Changes to a nanobody designed against an Asgard glutaredoxin

The target is a glutaredoxin from the Asgard group, possibly a single domain of the protein: MHEDIVNFLEENGKASGHTIKVYALSTCGFCKRALQFLRDNTITFKFVYVDLLHPEIKDKVKNDLVKKYRERLAFPFIVLDEDKENQRVIVGFLQDEFEEILKKV

The starting nanobody, numbered sequentially along its chain, is: QVQLQESGGGLVQPGGSLRLSCAASGSTSDIYGNGWYRQPPGKQREWVATIYSGGRTNYADSVKGRFAISRDNAKNTVYLQMNDLKPEDTAVYYCNARLADDVSWGQGTQVTVSS

This is the structural model for those sequences.
């Protein structure tokens, strides 16, 4: 979702067979910790700073996330294995939960 | 600010069931997610389950199929139904609430699974 209107930044690491997409805010401490955890563990992921998008695109992205996932929008908003049977959503960052879900990567 | 109070812990035999409750008060409309964690004796705290305000859930592998997290929005209360309890489930269980800029924790309730 959104690859046609958003230039996601890609950070390459281990080939896990899973996809990780992070919607973040550039000033968000939880977002910084989530991205740093992925980097420290050399995990392949892509991300976007939603607050730095052009206003029309930002509004569309926010609305589409709420419509598709039906969760209250808070950041980081993380989608694992988008549109697959094993898709998971993580909203916010607590390291213990994040580590446990990502142990299999 | 959000305050959380756990209840429902106790002593139970292996194979038994317990239901934990986590009642929230304060600025509860700001909560976007709730979780259960546990700290076994002499071990680090570990994540058990999460429920988000829209109803999505995530579970640790060790409890999948045995535990169920749920939420009653009218009562501002989150539950953890624990079935087929095992001695390794013995721990202090903590609930939390996720806010945009903070996480609030309860004080914990003891669950002991023993013959």
């Amino acid at each position: 979702m959104h690859e046609d209107i958003v230039n996601f930044l890609e950070e390459n690491g281990k080939a896990s067979g899973h996809t990780i997409k992070v919607y973040a805010l550039s000033t968000c401490g939880f977002c910084k910790r989530a991205l740093q955890f992925l980097r420290d563990n050399t995990i392949t992921f892509k991300f976007v700073y939603v607050d730095l998008l052009h206003p029309e695109i930002k509004d569309k992205v926010k609305n589409d996330l709420v419509k598709k996932y039906r969760e209250r929008l808070a950041f980081p908003f993380i989608v694992l294995d988008e549109d697959k049977e094993n898709q998971r959503v993580i909203v916010g960052f607590l390291q213990d939960e994040f580590e446990e879900i990502l142990k299999k990567v | 600010q959000v305050q959380l109070q756990e209840s429902g812990g106790g002593l139970v035999q292996p194979g038994g069931s317990l239901r934990l409750s986590c009642a929230a008060s304060g600025s509860t409309s700001d909560i976007y997610g709730n979780g259960w964690y546990r700290q076994p004796p002499g071990k680090q705290r570990e994540w058990v389950a999460t429920i988000y305000s829209g109803g999505r859930t995530n579970y640790a592998d060790s409890v999948k199929g045995r535990f169920a997290i749920s939420r009653d929005n009218a009562k501002n209360t989150v539950y953890l139904q624990m079935n087929d309890l095992k001695p390794e489930d013995t721990a202090v269980y903590y609930c939390n609430a996720r806010l945009a800029d903070d996480v609030s924790w309860g004080q914990g309730t003891q669950v002991t699974v023993s013959s």

All structures and binding effects here are inferred by computation, and none has been observed experimentally.

The first variant makes two changes to the starting design, Tyr59Gln in CDR2 and Arg98Val in CDR3. Tyr59 only grazes the target's Arg88, whereas Arg98 forms a salt bridge with the target's Glu97, hydrogen-bonds to its Val91 backbone and lies against its Leu94. Set against the template, meaning the best design so far, the variant is predicted to bind far more poorly. No reliable complex emerges. Valine has neither arginine's reach nor its charge, which makes it the likelier cause, though the changes are not separated.

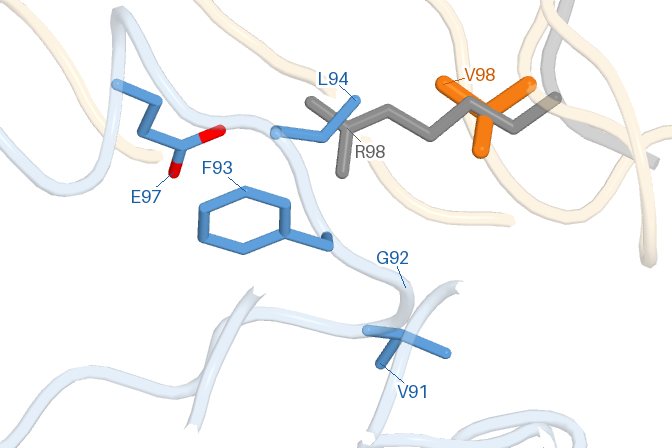
Arg98Val beside target Val91, Leu94 and Glu97, with the old side chain in gray, the new one in orange and target residues in blue. Dashes in these pictures mark polar contacts in a single prediction; only those that persist from model to model count as bonds in the text.

Next come Gly54Asp in CDR2 and Ala100Ile in CDR3. The Gly54 backbone hydrogen-bonds to the target's Glu71, and Ala100 is at the fringe, near the target's Phe30. Compared with the template, the computed result is much worse, and the binder's placement becomes uncertain. Aspartate may be repelled by Glu71 or strain a turn that suits glycine, but the isoleucine could also contribute.

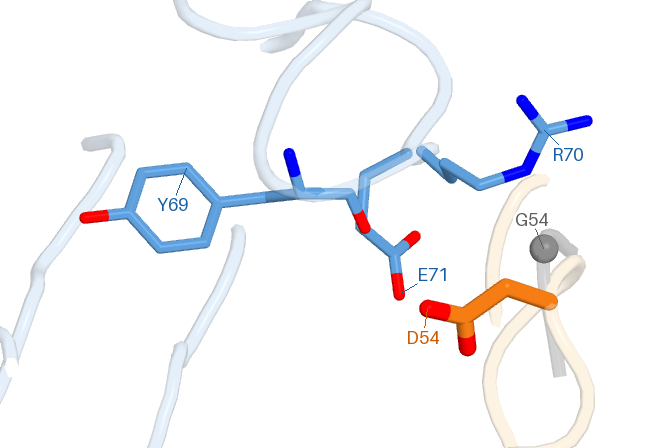
Gly54Asp with target Tyr69, Arg70 and Glu71.

Tyr52Val in CDR2 is paired with Val103Tyr in CDR3. Tyr52 rests against the target's Glu71, Ile90 and Val91 and hydrogen-bonds to Glu97 and the Val91 backbone, while the binder's Val103 touches the target's Leu94. Introduced together, the changes severely impair predicted binding. The model finds no dependable arrangement. Valine may be too short to cover the target's strand at Ile90 and Val91, and tyrosine may crowd Leu94.

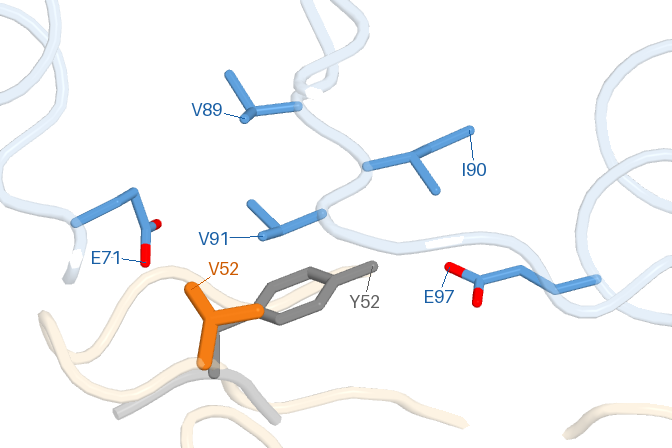
Tyr52Val with target Glu71, Ile90, Val91 and Glu97.

Another variant combines Tyr52Glu with Ser53Ala, replacing the same ring and the neighboring serine, which sits just within reach of the target's Glu71 and Arg72. Measured by prediction against the template, its binding is far inferior. There is no trustworthy complex to inspect. The glutamate is the natural suspect, since it would bring negative charge to a hydrophobic patch flanked by the target's Glu71 and Glu97.

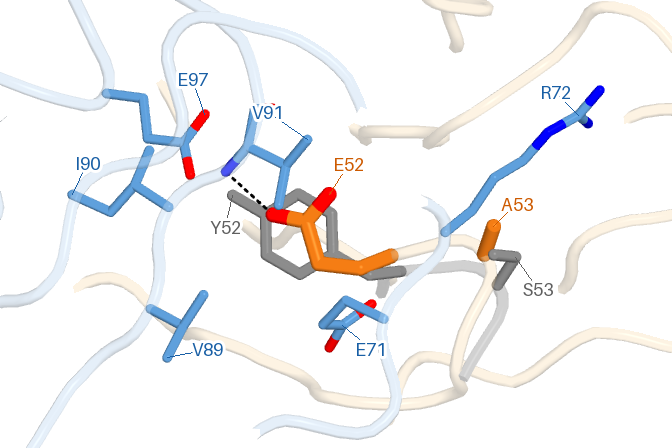
Tyr52Glu and Ser53Ala with target Glu71, Arg72, Ile90, Val91 and Glu97.

Tyr32Ile in CDR1 comes with Thr50Pro in CDR2. Tyr32 nestles among the target's Arg72, Ala74, Val91 and Gly92, and Thr50 touches and hydrogen-bonds to its Glu97. Variant against template, the prediction is much worse, with no settled binding position. Either change could be responsible: isoleucine lacks a flat ring, and proline removes a hydroxyl and may distort the binder's strand.

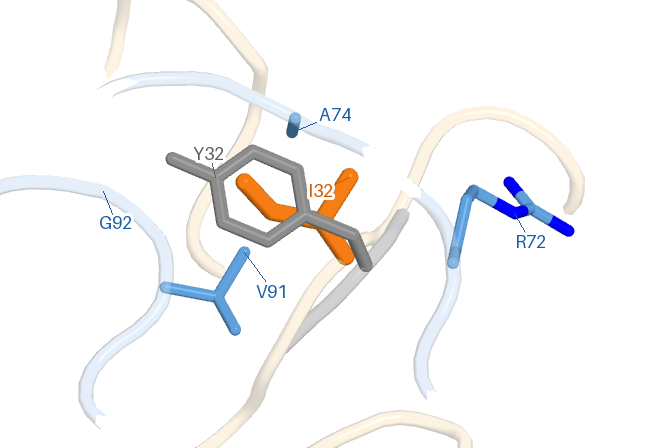
Tyr32Ile with target Arg72, Ala74, Val91 and Gly92.

Ala100Ser alters the CDR3 residue that brushes the target's Phe30. When introduced into the binder, it has no appreciable effect on predicted binding. Serine stays just as peripheral, so its hydroxyl apparently has little to gain or disturb. The template keeps alanine.

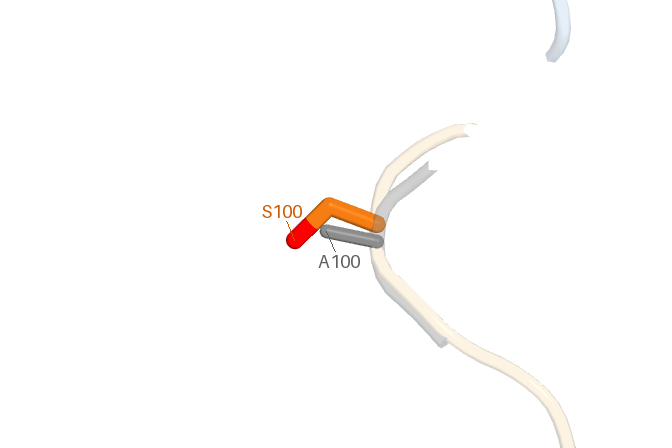
Ala100Ser, with no target residue close enough to be drawn.

Arg98Asp changes only the arginine that engages the target's Val91, Leu94 and Glu97. Set against the template, this variant's modelled binding is far weaker, and its docking is unresolved. A short acid cannot replace those contacts and would probably repel Glu97. Changing this position alone is enough to undo the predicted interface.

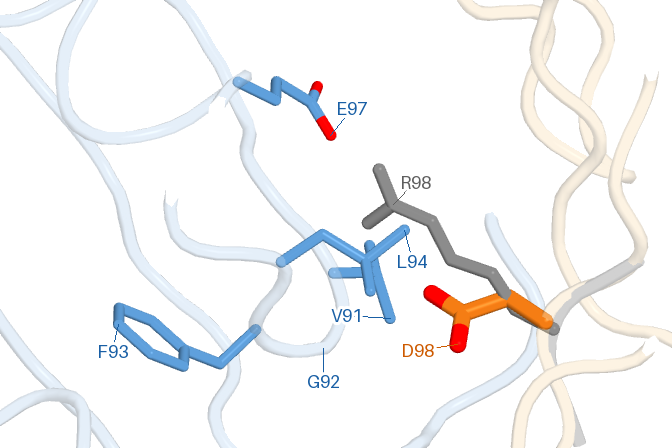
Arg98Asp, laid onto the earlier design's pose, with target Val91, Leu94 and Glu97.

Ser53Ala is now combined with Asp101Phe in CDR3. Both old residues make only marginal contact, Ser53 with the target's Glu71 and Arg72, and Asp101 with its Phe30. The computed comparison with the template comes out better. The Ala53 backbone now hydrogen-bonds to Glu71, while Phe101 remains at the fringe. The binder's Asn58 trades its hydrogen bond to the target's Val89 backbone for one to Arg88, and its Asp61 gains a backbone bond to the target's Glu100. Framework residues Tyr37 and Arg45 let go of the target's Asp96. A better seating of CDR2 is plausible, though this pair cannot assign the credit. Both changes enter the template.

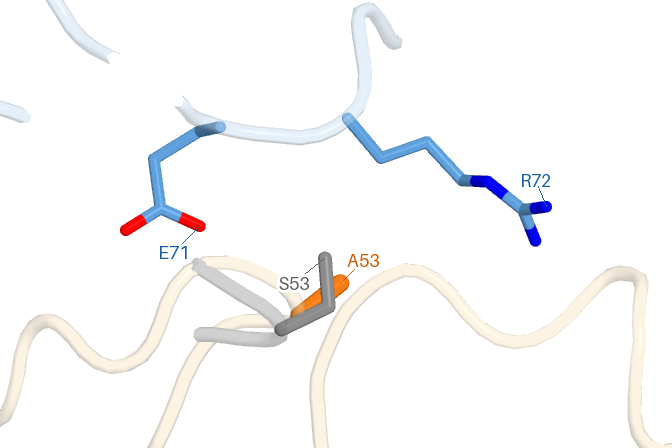
Ser53Ala with target Glu71 and Arg72.

Gly55Asn adds a side chain to a CDR2 residue that now hardly meets the target's Glu71. In this binder, it leaves predicted binding about the same. Asparagine is equally detached, which suggests there is room for it but no partner. Small shifts elsewhere, including the binder's Val103 settling against the target's Leu94, bring no net benefit, and glycine stays.

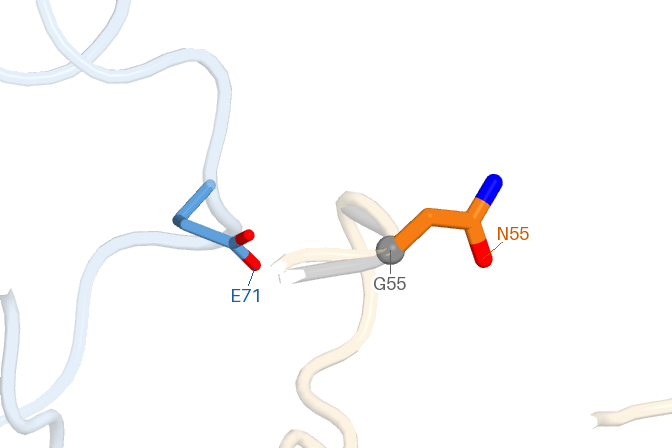
Gly55Asn with target Glu71.

Tyr32Trp and Tyr52Phe alter two interface rings together. Tyr32 lies among the target's Arg72, Ala74, Val91 and Gly92, while Tyr52 covers Glu71, Ile90 and Val91 and hydrogen-bonds to Glu97 and the Val91 backbone. Set against the template, the variant's predicted binding is inferior. Both new rings keep their neighbors, although Phe52 cannot make the hydrogen bonds, and the binder's Tyr37 shifts from the target's Leu94 to its Asp96. The larger tryptophan may fit less comfortably, but this variant alone cannot say which change costs more.

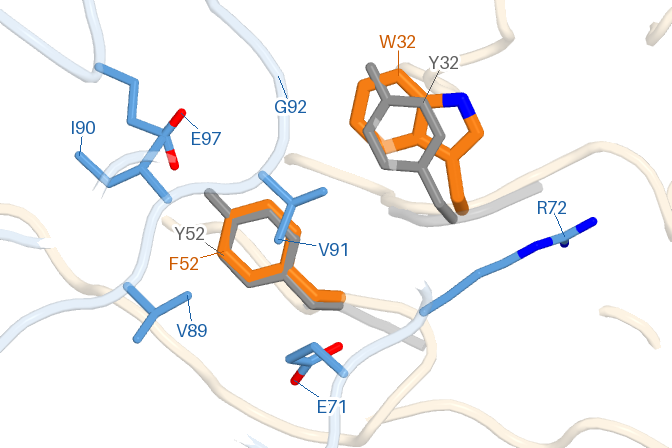
Tyr52Phe and Tyr32Trp with target Glu71, Arg72, Ile90, Val91, Gly92 and Glu97.

Asn96Lys replaces a residue at the base of CDR3 that scarcely reaches the target's Leu94. Relative to the template, the computed outcome is far worse. Lysine does lie against Leu94, but the binder's Tyr37 loses that contact, its Thr50 no longer presses against the target's Glu97, and its Ile31 loses a backbone bond to the target's Arg72. Asn58 regains its bond to the target's Val89. A long, charged side chain beside a hydrophobic residue seems to unsettle the surrounding fit.

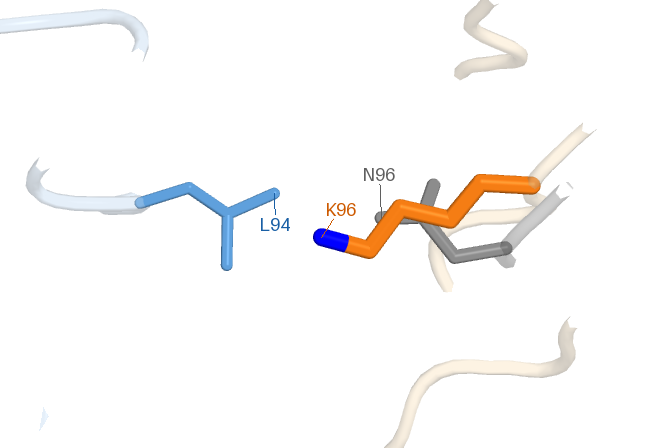
Asn96Lys with target Leu94.

Tyr32Phe removes just the hydroxyl from the ring lying among the target's Arg72, Ala74, Val91 and Gly92. When introduced into the binder, it improves predicted binding. Phenylalanine keeps the same neighbors, and the binder's Tyr52 loses its hydrogen bond to the Val91 backbone. The contacts do not explain the gain, though a largely nonpolar site may prefer a ring with no hydroxyl to bury. Phe32 joins the template.

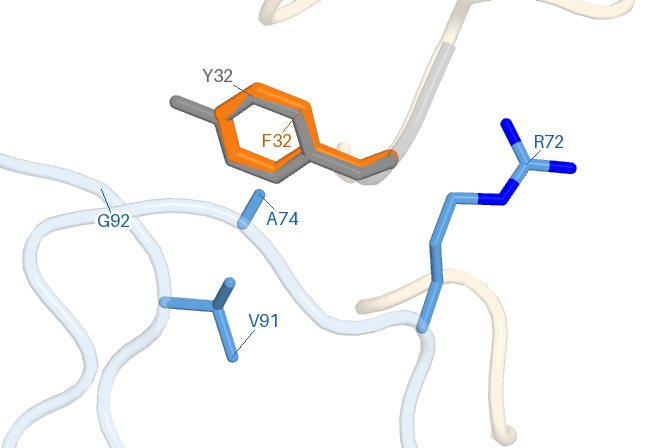
Tyr32Phe with target Arg72, Ala74, Val91 and Gly92.

Thr50Glu changes the small CDR2 residue that touches and hydrogen-bonds to the target's Glu97. Against the template, the variant's expected binding is far inferior, and no credible complex forms. The likely reason is that a hydrogen-bond donor gives way to a longer acid, facing another acid at close range.

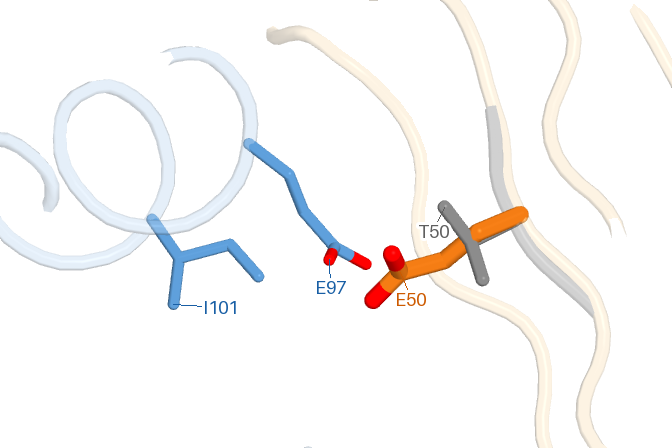
Thr50Glu, laid onto the earlier design's pose, with target Glu97 and Ile101.

Arg98Thr puts a small, neutral, polar residue in place of the arginine that spans the target's Val91, Leu94 and Glu97. The prediction, variant versus template, is much worse. The binder again has no well-defined position. Since threonine adds no negative charge, repulsion cannot be the whole story at this position. The results with valine, aspartate and threonine all point to a need for arginine's length and positive charge.

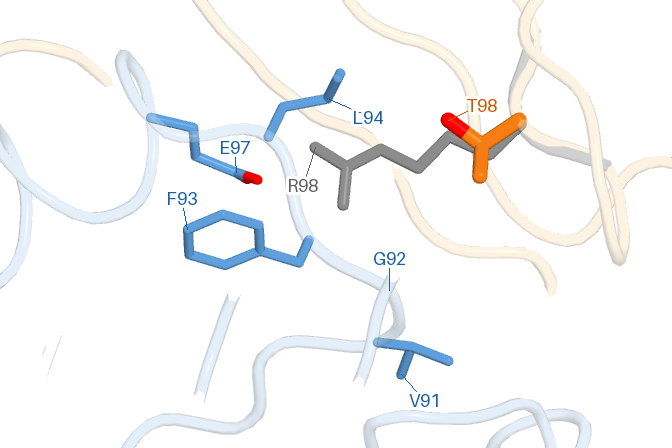
Arg98Thr, laid onto the earlier design's pose, with target Val91, Leu94 and Glu97.

Asn58Asp changes a CDR2 residue that leans on the target's Ile101. Introduced into the binder, it makes little difference to modelled binding. Aspartate forms a salt bridge with the target's Arg88 but gives up Ile101. The binder's Arg56 gains a salt bridge with the target's Glu71, and around the target's Glu97 the binder's Trp47 gains a hydrogen bond while Tyr52 swaps its own for one to the Val91 backbone. Gains and losses appear to cancel, and asparagine is retained.

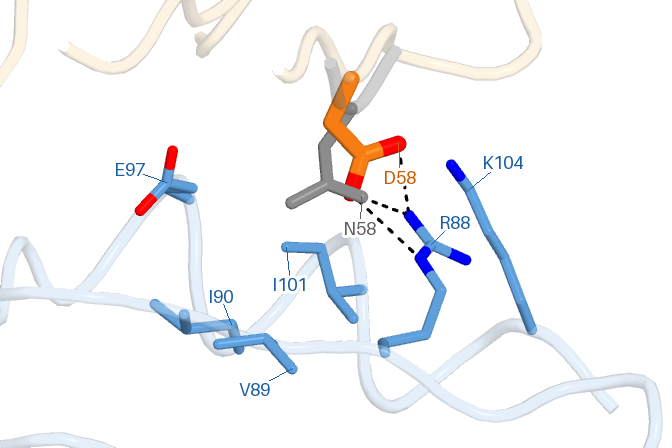
Asn58Asp with target Arg88, Glu97, Ile101 and Lys104.

Tyr52Phe now appears alone. In the current template, Tyr52 covers the target's Ile90 and Val91 and hydrogen-bonds to its Glu97. Set against that template, the variant is predicted to bind better. Phenylalanine keeps the hydrophobic contacts without the hydrogen bond, and the binder's Arg56 forms a salt bridge with the target's Glu71. The ring therefore seems to matter more than its hydroxyl. This also suggests that tryptophan was the burden in the earlier Tyr32Trp pairing, although the background differs. Phe52 is carried forward.

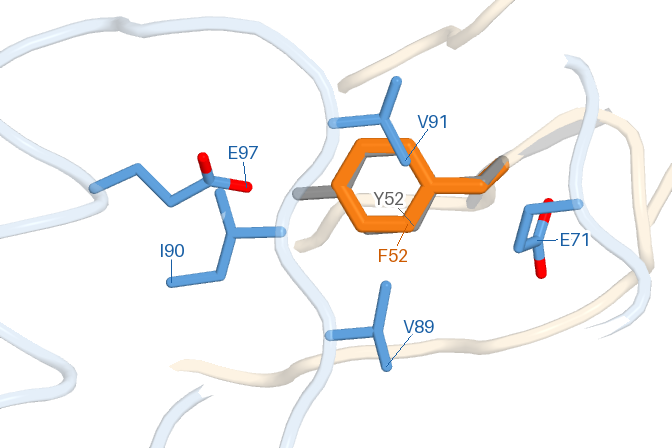
Tyr52Phe with target Glu71, Ile90, Val91 and Glu97.

Phe101Asp restores the original residue at a CDR3 position that only skims the target's Phe30. Compared with the template, the computed result is equivalent. Aspartate is just as marginal, and indifference to such different side chains suggests that Ser53Ala supplied the earlier joint gain. The template keeps Phe101.

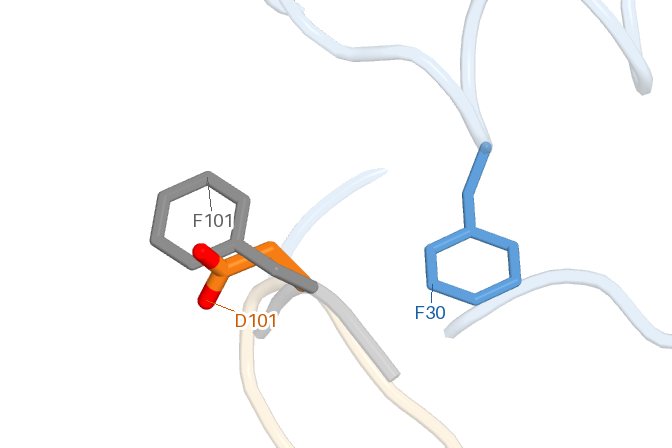
Phe101Asp with target Phe30.

Asn58Arg replaces an asparagine that here hydrogen-bonds to the target's Arg88 and touches its Ile101. When introduced into the binder, it sharply impairs predicted binding, leaving the complex undetermined. Asparagine and aspartate are both accommodated, so arginine's bulk and its positive charge next to Arg88 are the probable difficulties.

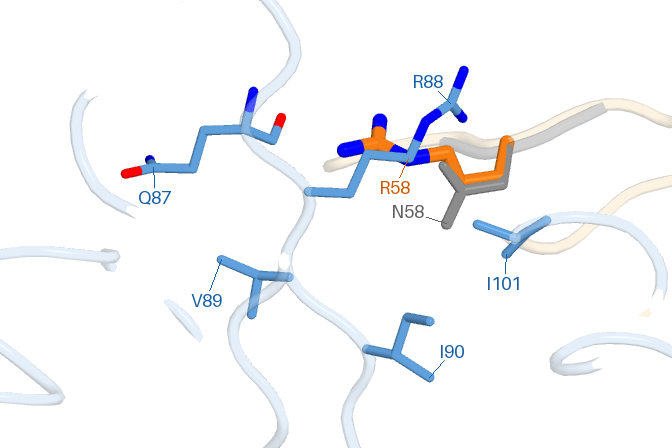
Asn58Arg, laid onto the earlier design's pose, with target Arg88, Val89 and Ile101.

Phe52Leu and Ala53Lys change adjacent CDR2 residues. Phe52 lies over the target's Ile90 and Val91, and the Ala53 backbone hydrogen-bonds to its Glu71. Set against the template, the variant has inferior predicted binding. Leucine touches Glu71 and Val91 but loses Ile90. Lysine keeps the backbone bond but lies against the target's Arg72, bringing like charges together. The binder's Arg98 also slips off the target's Leu94, and its Tyr59 loses a backbone bond to the target's Lys104. Poorer coverage and repulsion could both contribute, and neither change is kept.

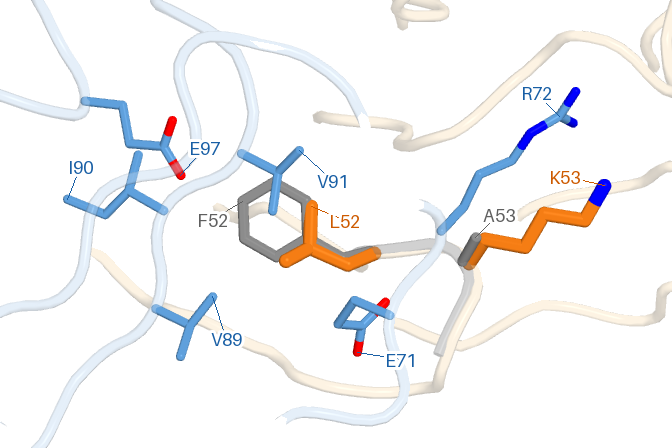
Phe52Leu and Ala53Lys with target Glu71, Arg72, Ile90 and Val91.

The best design overall carries Tyr32Phe, Tyr52Phe, Ser53Ala and Asp101Phe, and is predicted to bind far better than the start, with a confidently modelled interface: QVQLQESGGGLVQPGGSLRLSCAASGSTSDIFGNGWYRQPPGKQREWVATIFAGGRTNYADSVKGRFAISRDNAKNTVYLQMNDLKPEDTAVYYCNARLAFDVSWGQGTQVTVSS

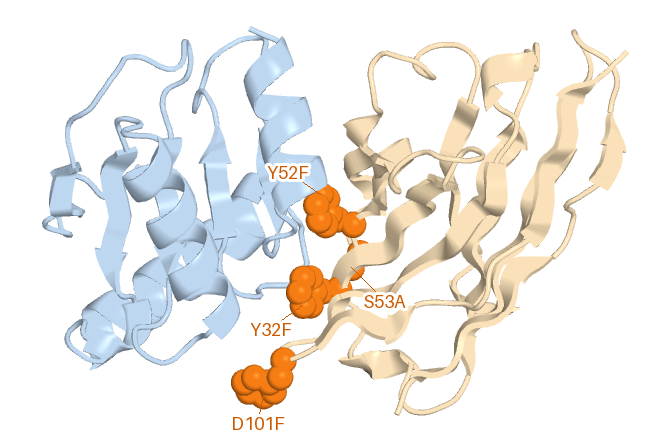
The whole final complex, with the target in pale blue, the binder in pale orange and the side chains that differ from the start as orange spheres.

The predictions favor a binder that covers the target's Ile90, Val91 and Gly92 with plain aromatic rings and meets the surrounding charges with suitable partners. Phenylalanine is preferred to tyrosine at binder positions 32 and 52. The target's Glu97 is best served by Arg98, which also reaches Val91 and Leu94, and by the small hydroxyl-bearing Thr50. At the target's Glu71, the favored arrangement uses the backbones of Ala53 and Gly54 together with the positive charge of Arg56. Binder position 58 suits a short neutral or acidic side chain facing the target's Arg88. Trp47 against the target's helix and Asp61 paired with its Lys104 also support the modelled interface, though neither is varied.

The predictions argue against shortening Arg98, placing an acid opposite the target's Glu97, or putting a long positive side chain at binder position 58 or 96. Paired changes also counsel, less certainly, against nonaromatic residues at 32 or 52, tryptophan at 32, lysine at 53 and aspartate at 54. Binder positions 55, 100 and 101 tolerate the single changes tried but offer no predicted gain from them.